# Mutating a nanobody against a phosphotransferase system protein

A helix-borne methionine lies at the heart of the site examined here, on a phosphotransferase system protein from Eubacteriales. The binder was a nanobody, with residues numbered sequentially rather than by an antibody convention. All structures and mutational effects were computed, not measured.

Target sequence: MKKEIIKVELKNGLEATPAAMLVQVASTYDSKIYLQSEDGTVKVNAKSIMGMMSMGLLAGENVVVTAEGNDENAAVEGIAQYLSGKDPVK

Starting nanobody: QVQLVESGGGLVQAGGSLRLACIASGRAFAELGMAWFRQAPGKEREFVAAIIIRRGRIYYGESVKGRFTISRDNAKNTVYLQMNRLKPEDTAVYFCAALIFTPGDSGYKEGKEFWGQGTQVTVSS

Predicted starting complex, target first:
């Protein structure tokens, strides 16, 4: 299992469009992937668009990402790159 | 346990309007995050609009901003999608979805999602 705390650096946070794109990124990996709020109160499946939007993550917040599977390291890295603002324009 | 039933779909001319409704039955309607998605034949499901309980956020997909409005009526346990200035590209099956955070094991709540059966919207040119 790979686990990392990742800061949301998308300037408008994880709104609907970035959330949908992040679900697509997560879905390219075979690993089971979850996001948890930093305070540990809620947990969602990273491959669920409803879950990702319902987190309501804001820019500057941390999120705990876990992945378990054959590609778990790549999965966490791919999610981290997206959350760090590597997305194309706006 | 939540059940969602969509209605209001149909055939409409381009430029016209439709109002979809999604009636939620079960517990805790006020605690549901609600959303609309759509899927055209041979395409992936696309996000349309959402009302998220956490932080009270409302979101729209880029292709529908300014034309569609999501709203809820707690007295009727219903969420609506007002669709104006419809285009042939809006033709799809529209699905209502909901998410509630429920107690899991100790310490945290897990998101649990529910989906309706869908209602067809066809926009003729």
């Amino acid at each position: 299992m790979k686990k990392e705390i990742i800061k949301v650096e998308l300037k408008n946070g994880l709104e609907a469009t970035p959330a949908a794109m992040l679900v697509q990124v997560a879905s390219t990996y075979d690993s089971k992937i979850y996001l948890q709020s930093e305070d540990g109160t809620v947990k969602v499946n990273a491959k669920s668009i409803m879950g990702m939007m319902s987190m309501g993550l804001l820019a500057g917040e941390n999120v705990v990402v876990t992945a378990e599977g054959n590609d778990e390291n790549a999965a966490v890295e791919g999610i981290a790159q997206y959350l760090s603002g590597k997305d194309p324009v706006k | 346990q939540v059940q969602l039933v969509e209605s209001g779909g149909g055939l409409v001319q381009a430029g016209g309007s439709l109002r979809l409704a999604c009636i939620a039955s079960g517990r805790a309607f006020a605690e549901l995050g609600m959303a609309w998605f759509r899927q055209a034949p041979g395409k992936e499901r696309e996000f349309v609009a959402a009302i998220i309980i956490r932080r009270g956020r409302i979101y729209y997909g880029e292709s529908v901003k300014g034309r569609f409005t999501i709203s809820r009526d707690n007295a009727k346990n219903t969420v609506y999608l007002q669709m104006n200035r419809l285009k042939p590209e809006d033709t799809a099956v529209y699905f209502c979805a909901a998410l509630i955070f429920t107690p899991g094991d100790s310490g945290y709540k897990e998101g649990k999602e529910f989906w309706g059966q869908g209602t067809q919207v066809t926009v003729s040119s």

In the starting model, that methionine, target M50, was surrounded by binder A35, F37, A97 and L99, while binder F37, F47, A50 and I52 covered target M53. CDR2 reached the target loop around G56, and CDR3 made backbone hydrogen bonds with target T41 and K43. Each round mutated the template, meaning the best design up to that point.

## Round 1: I52R+Y108R

I52R+Y108R appeared to leave predicted affinity far lower. Binder I52 had rested against target M53 and S54, while Y108 lay on target T41 and K43 and hydrogen-bonded to the latter. The variant could not be placed reliably. Positive charge beside a methionine or a lysine may have been costly, but the two effects were not separated.

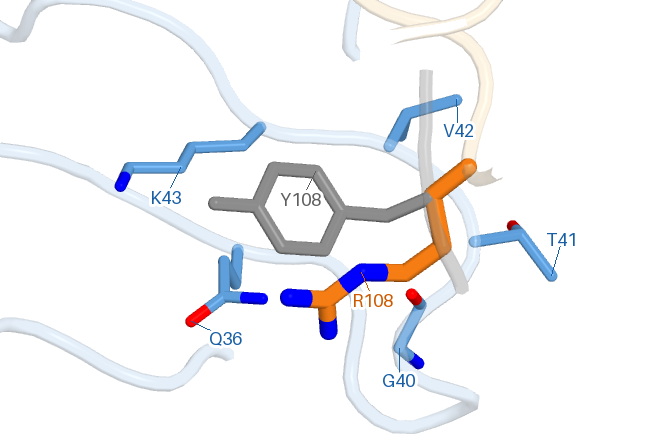
Y108R near target T41, V42 and K43, with the variant laid onto the earlier pose (old side chain gray, new orange, target residues blue). The close-ups each come from a single predicted structure, whose polar contacts are dashed; the discussion ignores those that don't recur across predictions.

## Round 2: R55K

For R55K, the predicted binding verdict was neutral. In CDR2, lysine kept the arginine's salt bridge to target E61 and its hydrogen bond to the target G56 backbone, while its packing shifted from target L58 to G56. Either long, positive side chain seemed adequate, and the template retained R55.

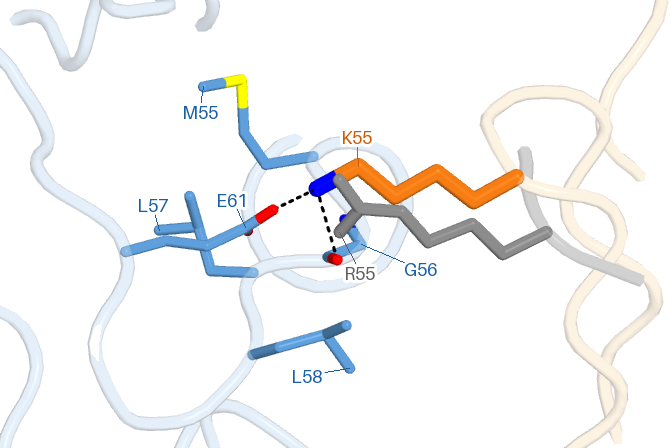
R55K with target G56, L58 and E61.

## Round 3: G111A

The G111A variant was predicted to bind more weakly than the template. This CDR3 glycine had formed a backbone hydrogen bond with the target strand at K43, and alanine yielded no dependable pose. Even a methyl group may have crowded the strand or disfavored the loop conformation needed to pair with it.

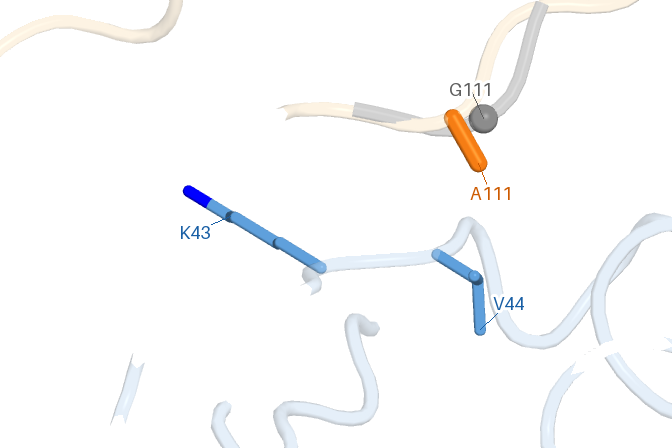
G111A beside target K43 and V44.

## Round 4: G33A+R55N

In the modelled complex, G33A+R55N sharply reduced affinity. G33 in CDR1 had only grazed target M50, whereas R55 had engaged target G56, L58 and E61. The variant's placement was uncertain. Short, neutral asparagine cannot form the salt bridge, although the added methyl at binder position 33 may also have mattered.

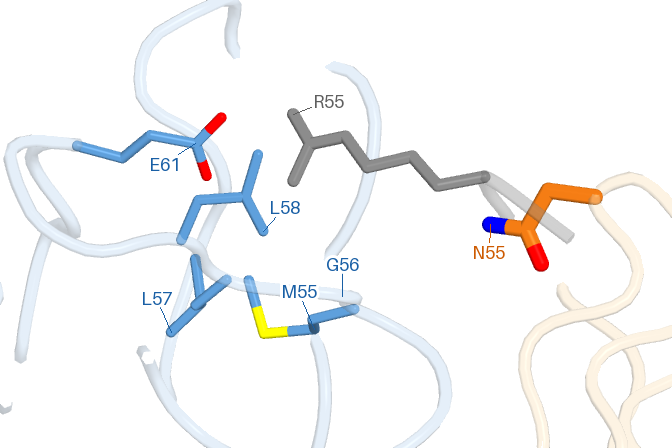
R55N near target G56, L58 and E61.

## Round 5: R54S+R55N

R54S+R55N seemed to leave computed affinity much lower. Binder R54 had lain against target M55 and hydrogen-bonded to its backbone, next to the salt bridge from R55 to target E61. No convincing complex emerged, plausibly because the CDR2 tip lost both reach and positive charge.

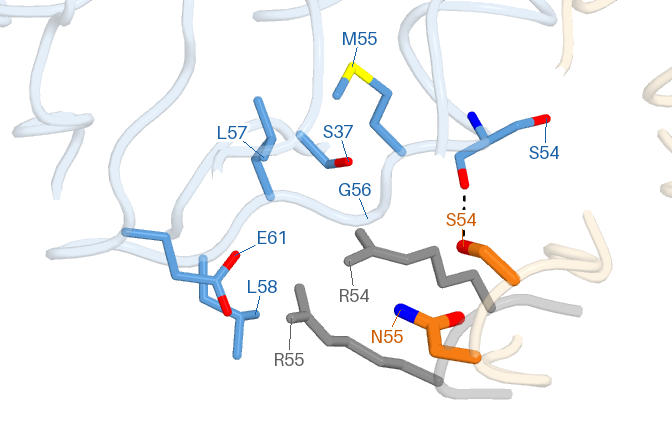
R54S+R55N near target M55, G56, L58 and E61.

## Round 6: K109G

The computed verdict on K109G was neutral. In CDR3, glycine kept the backbone hydrogen bond to target K43 but lost the one to T41. Elsewhere, binder F101 left target V42 and V44, while binder L99 and E113 gained contacts with target G51 and M50, respectively. The lysine side chain appeared dispensable, though the template kept it.

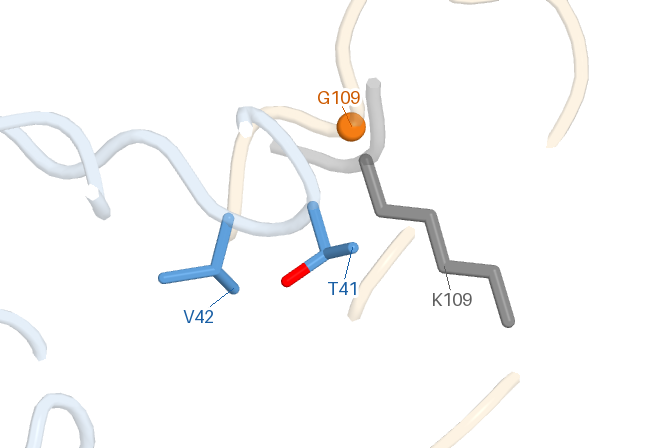
K109G beside target T41 and V42.

## Round 7: F101L+G107S

The F101L+G107S variant was a stronger predicted binder and became the template. In CDR3, F101 had covered target V42, V44 and S54, but leucine merely brushed V42. S107 lightly touched target G40 and T41, where glycine had grazed only G40. Binder L99 now reached target G51, and E113 gained a hydrogen bond to the target I49 backbone, although some packing on target M50, M53 and M55 was lost. CDR3 may have settled better against the helix, but neither mutation could be credited alone.

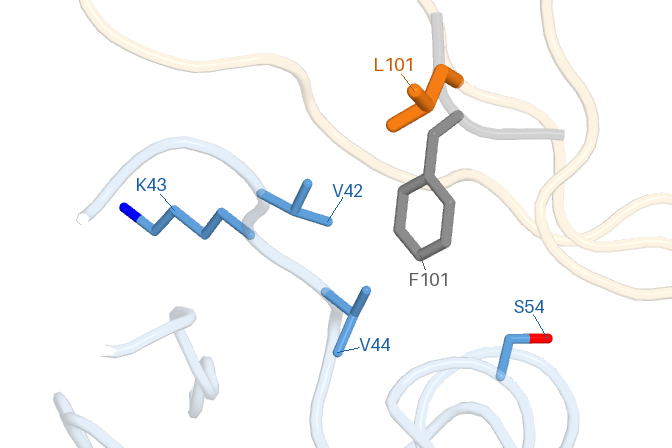
F101L with target V42, V44 and S54.

## Round 8: E113R

E113R was a strongly affinity-reducing change in the prediction. The CDR3 glutamate had hydrogen-bonded to target S48 and to the backbone of I49 and M50, whereas arginine kept only packing against M50. Those residues lie at the start of a helix, where exposed backbone amides suit a carboxylate. The charge reversal probably removed that match.

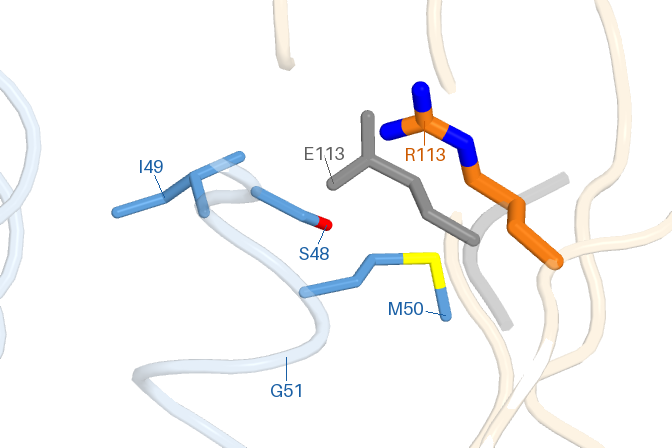
E113R with target S48, I49 and M50.

## Round 9: A97G+L99Y

A97G+L99Y appeared to lower predicted affinity greatly. At the base of CDR3, A97 had contacted target M50, and L99 had fitted against target M50, G51 and S54. The variant had no trustworthy pose. Glycine may have removed useful packing, and tyrosine may have been too bulky and polar for the space.

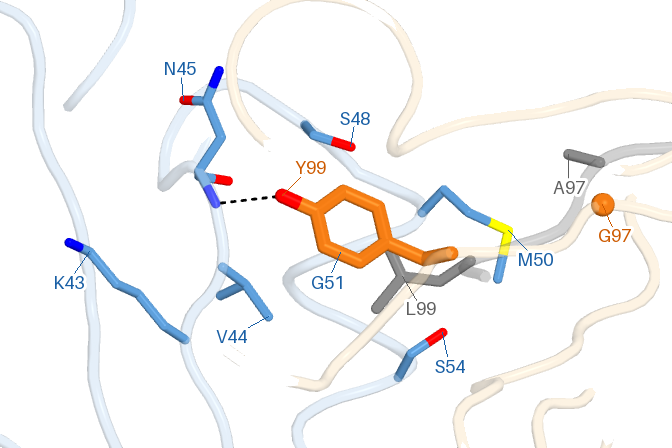
L99Y+A97G near target M50, G51 and S54.

## Round 10: L99I

For L99I, the modelled binding verdict was strongly unfavorable. The leucine's fit against target M50, G51 and S54 gave way to an uncertain pose. Isoleucine is equally large and similarly hydrophobic but branches closer to the backbone, so this single mutation suggested a strict requirement for shape.

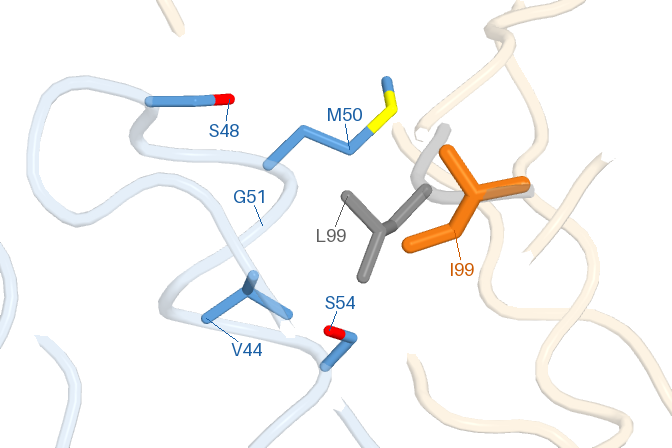
L99I near target M50, G51 and S54.

## Round 11: E31I

The E31I variant was predicted to bind more strongly and was carried forward. Neither residue at this CDR1 position touched the target consistently, and the only gain was renewed packing of binder F37 on target M50. Any effect was presumably indirect, as the contacts did not clearly explain it.

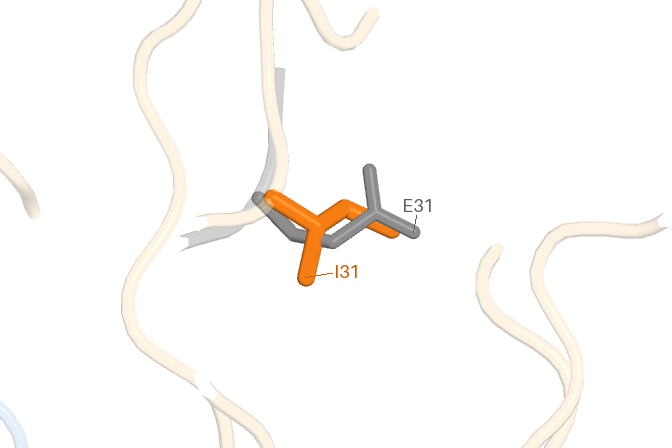
E31I, with no target residue close enough to be drawn.

## Round 12: G33D+L99F

In the computed complex, G33D+L99F greatly reduced affinity. Binder D33 hydrogen-bonded to target S54, which glycine had barely approached. F99 kept the leucine's contacts with target M50, G51 and S54 and added V44. Despite these gains, a charge beside the hydrophobic patch, an oversized ring, or both may have imposed a larger cost.

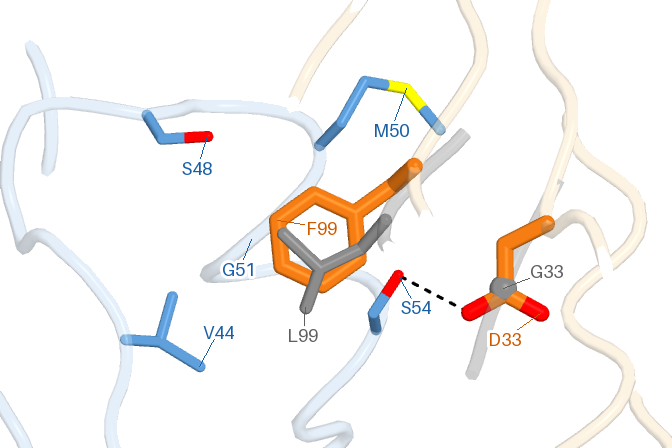
L99F+G33D with target V44, M50, G51 and S54.

## Round 13: A97P+L99T

A97P+L99T seemed to leave modelled affinity lower. Proline preserved the alanine's contact with target M50. Threonine replaced the leucine's packing on target M50 and G51 with hydrogen bonds to their backbone, and also bonded to target S54. These polar contacts may have been a poor substitute for hydrophobic burial, though proline could also have strained the binder.

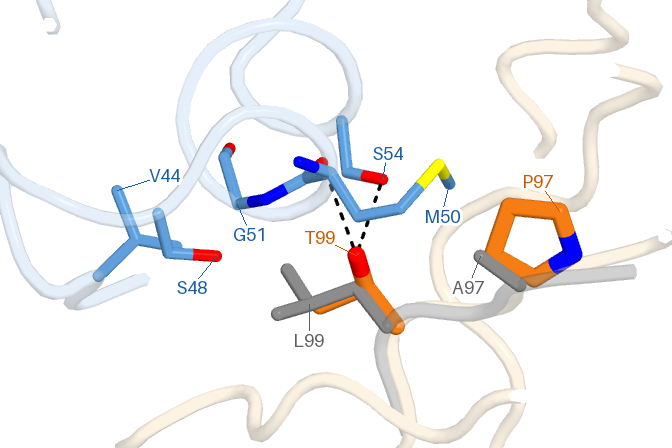
L99T+A97P with target M50, G51 and S54.

## Round 14: K109Y+E110A

The predicted verdict on K109Y+E110A was strongly unfavorable. Binder position 109 lost its backbone hydrogen bond to target K43 and remained only in glancing contact. E110 had lightly touched target Y34 and K43, and alanine brushed only K43. Removing a negative charge near that lysine may have loosened the strand pairing, although this pair alone could not assign the cause.

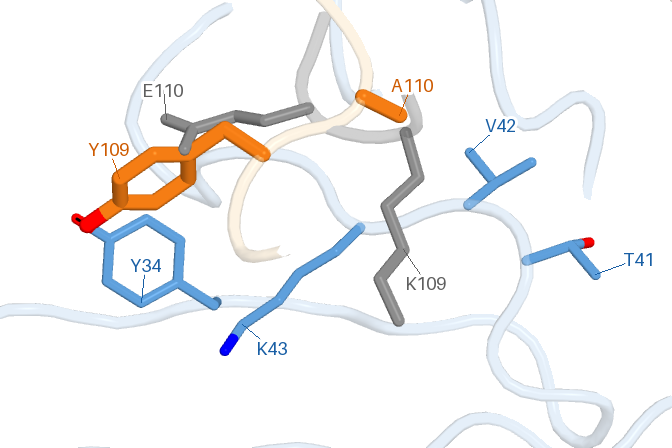
K109Y+E110A near target Y34, T41 and K43, with the old binder laid onto the new pose.

## Round 15: R54Q+L99R

The R54Q+L99R variant was a far weaker predicted binder than the template. Binder R54 had contacted target V42 and M55, with a hydrogen bond to the M55 backbone, and L99 had occupied the surface at target M50, G51 and S54. No reliable arrangement was found. Arginine probably suited this largely nonpolar surface poorly, and the lost CDR2 charge may have added to the penalty.

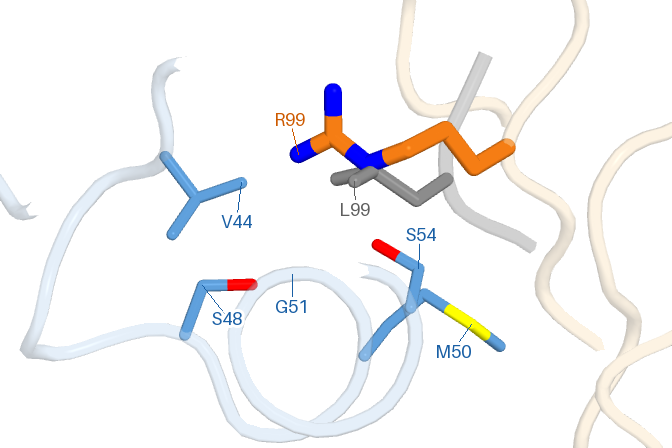
L99R near target M50, G51 and S54.

## Round 16: I53A+K109Y

I53A+K109Y enhanced predicted affinity and supplied the new template. Y109 made backbone hydrogen bonds with both target T41 and K43, where the template's lysine had bonded only to K43. Binder position 53 in CDR2 had no persistent target contact before or after, but neighboring R54 gained packing and a backbone hydrogen bond at target G56, as R55 gave up contacts with that loop. The contrast with round 14 suggested that tyrosine's effect depended on its context, perhaps on retaining E110; I53A could equally have driven the gain.

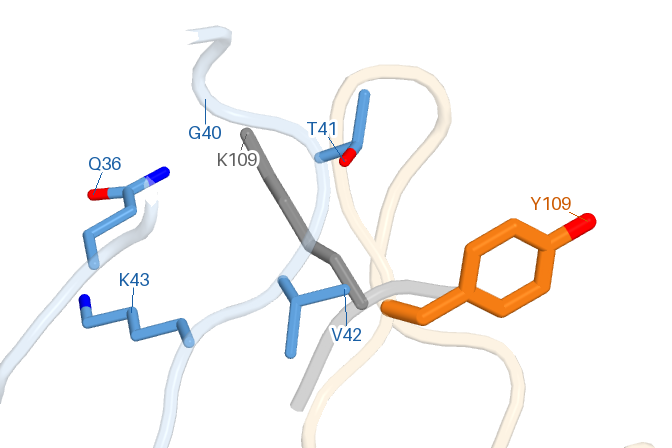
K109Y with target T41, V42 and K43.

## Round 17: M34L+G111M

M34L+G111M appeared to leave computed affinity far lower. M34 in CDR1 had made only marginal contact with target M50, while G111 had paired with the target K43 backbone. The variant's position on the target was unresolved. As with G111A, a side chain here may have obstructed that pairing, although M34L was not assessed alone.

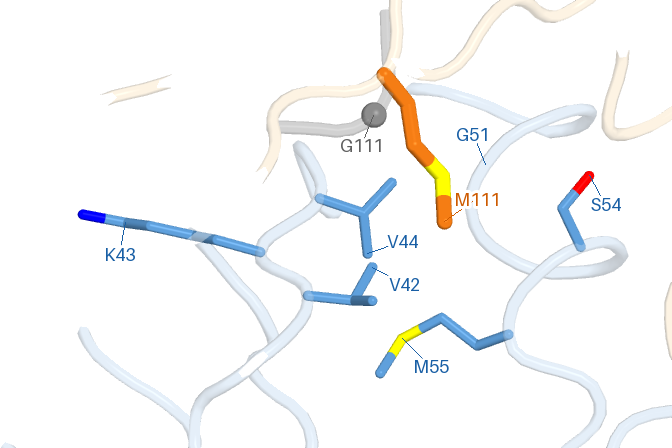
G111M near target K43, V44 and S54.

## The resulting design

The best design came from round 16 and carried E31I+I53A+F101L+G107S+K109Y. It was predicted to bind far better than the starting nanobody, with a confidently modelled interface.

Final nanobody: QVQLVESGGGLVQAGGSLRLACIASGRAFAILGMAWFRQAPGKEREFVAAIIARRGRIYYGESVKGRFTISRDNAKNTVYLQMNRLKPEDTAVYFCAALILTPGDSSYYEGKEFWGQGTQVTVSS

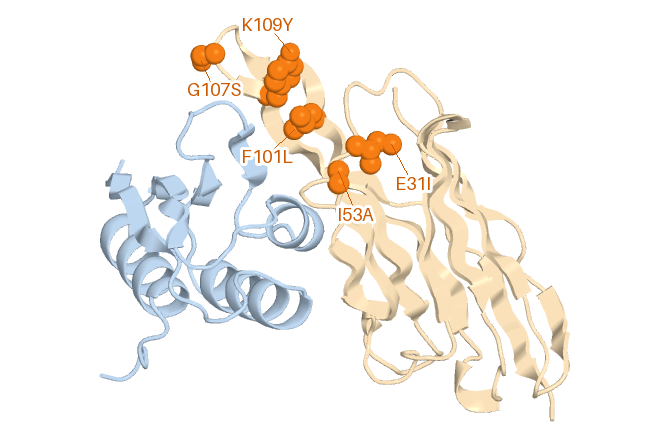
The whole final complex, with the target pale blue, the binder pale orange and side chains that differ from the start as orange spheres.

## What the predictions favored at this site

The predictions favored a closely fitted hydrophobic surface over the target helix. Binder A35, F37, A97 and L99 enclosed target M50, while F47, A50 and I52 covered target M53. Leucine was preferred at binder position 99: isoleucine alone was strongly disfavored, and aromatic, polar or charged replacements all scored poorly in their paired variants.

Polar contacts bordered this core. The models favored glutamate at binder position 113, facing target S48 and the start of the helix, and long, positive side chains at binder positions 54 and 55. Both arginines there formed salt bridges with target E61 in the final model, and lysine was tolerated at 55. Along target T41 and K43, the favored arrangement was backbone pairing through binder positions 109 and 111, with glycine at 111 and Y108 packed alongside.

The predictions argued against reversing the charge at 113, adding a side chain at 111, shortening both CDR2 arginines or introducing charge into the hydrophobic core. The favorable changes lay around that core or away from the target, and extra contacts alone did not ensure better predicted binding.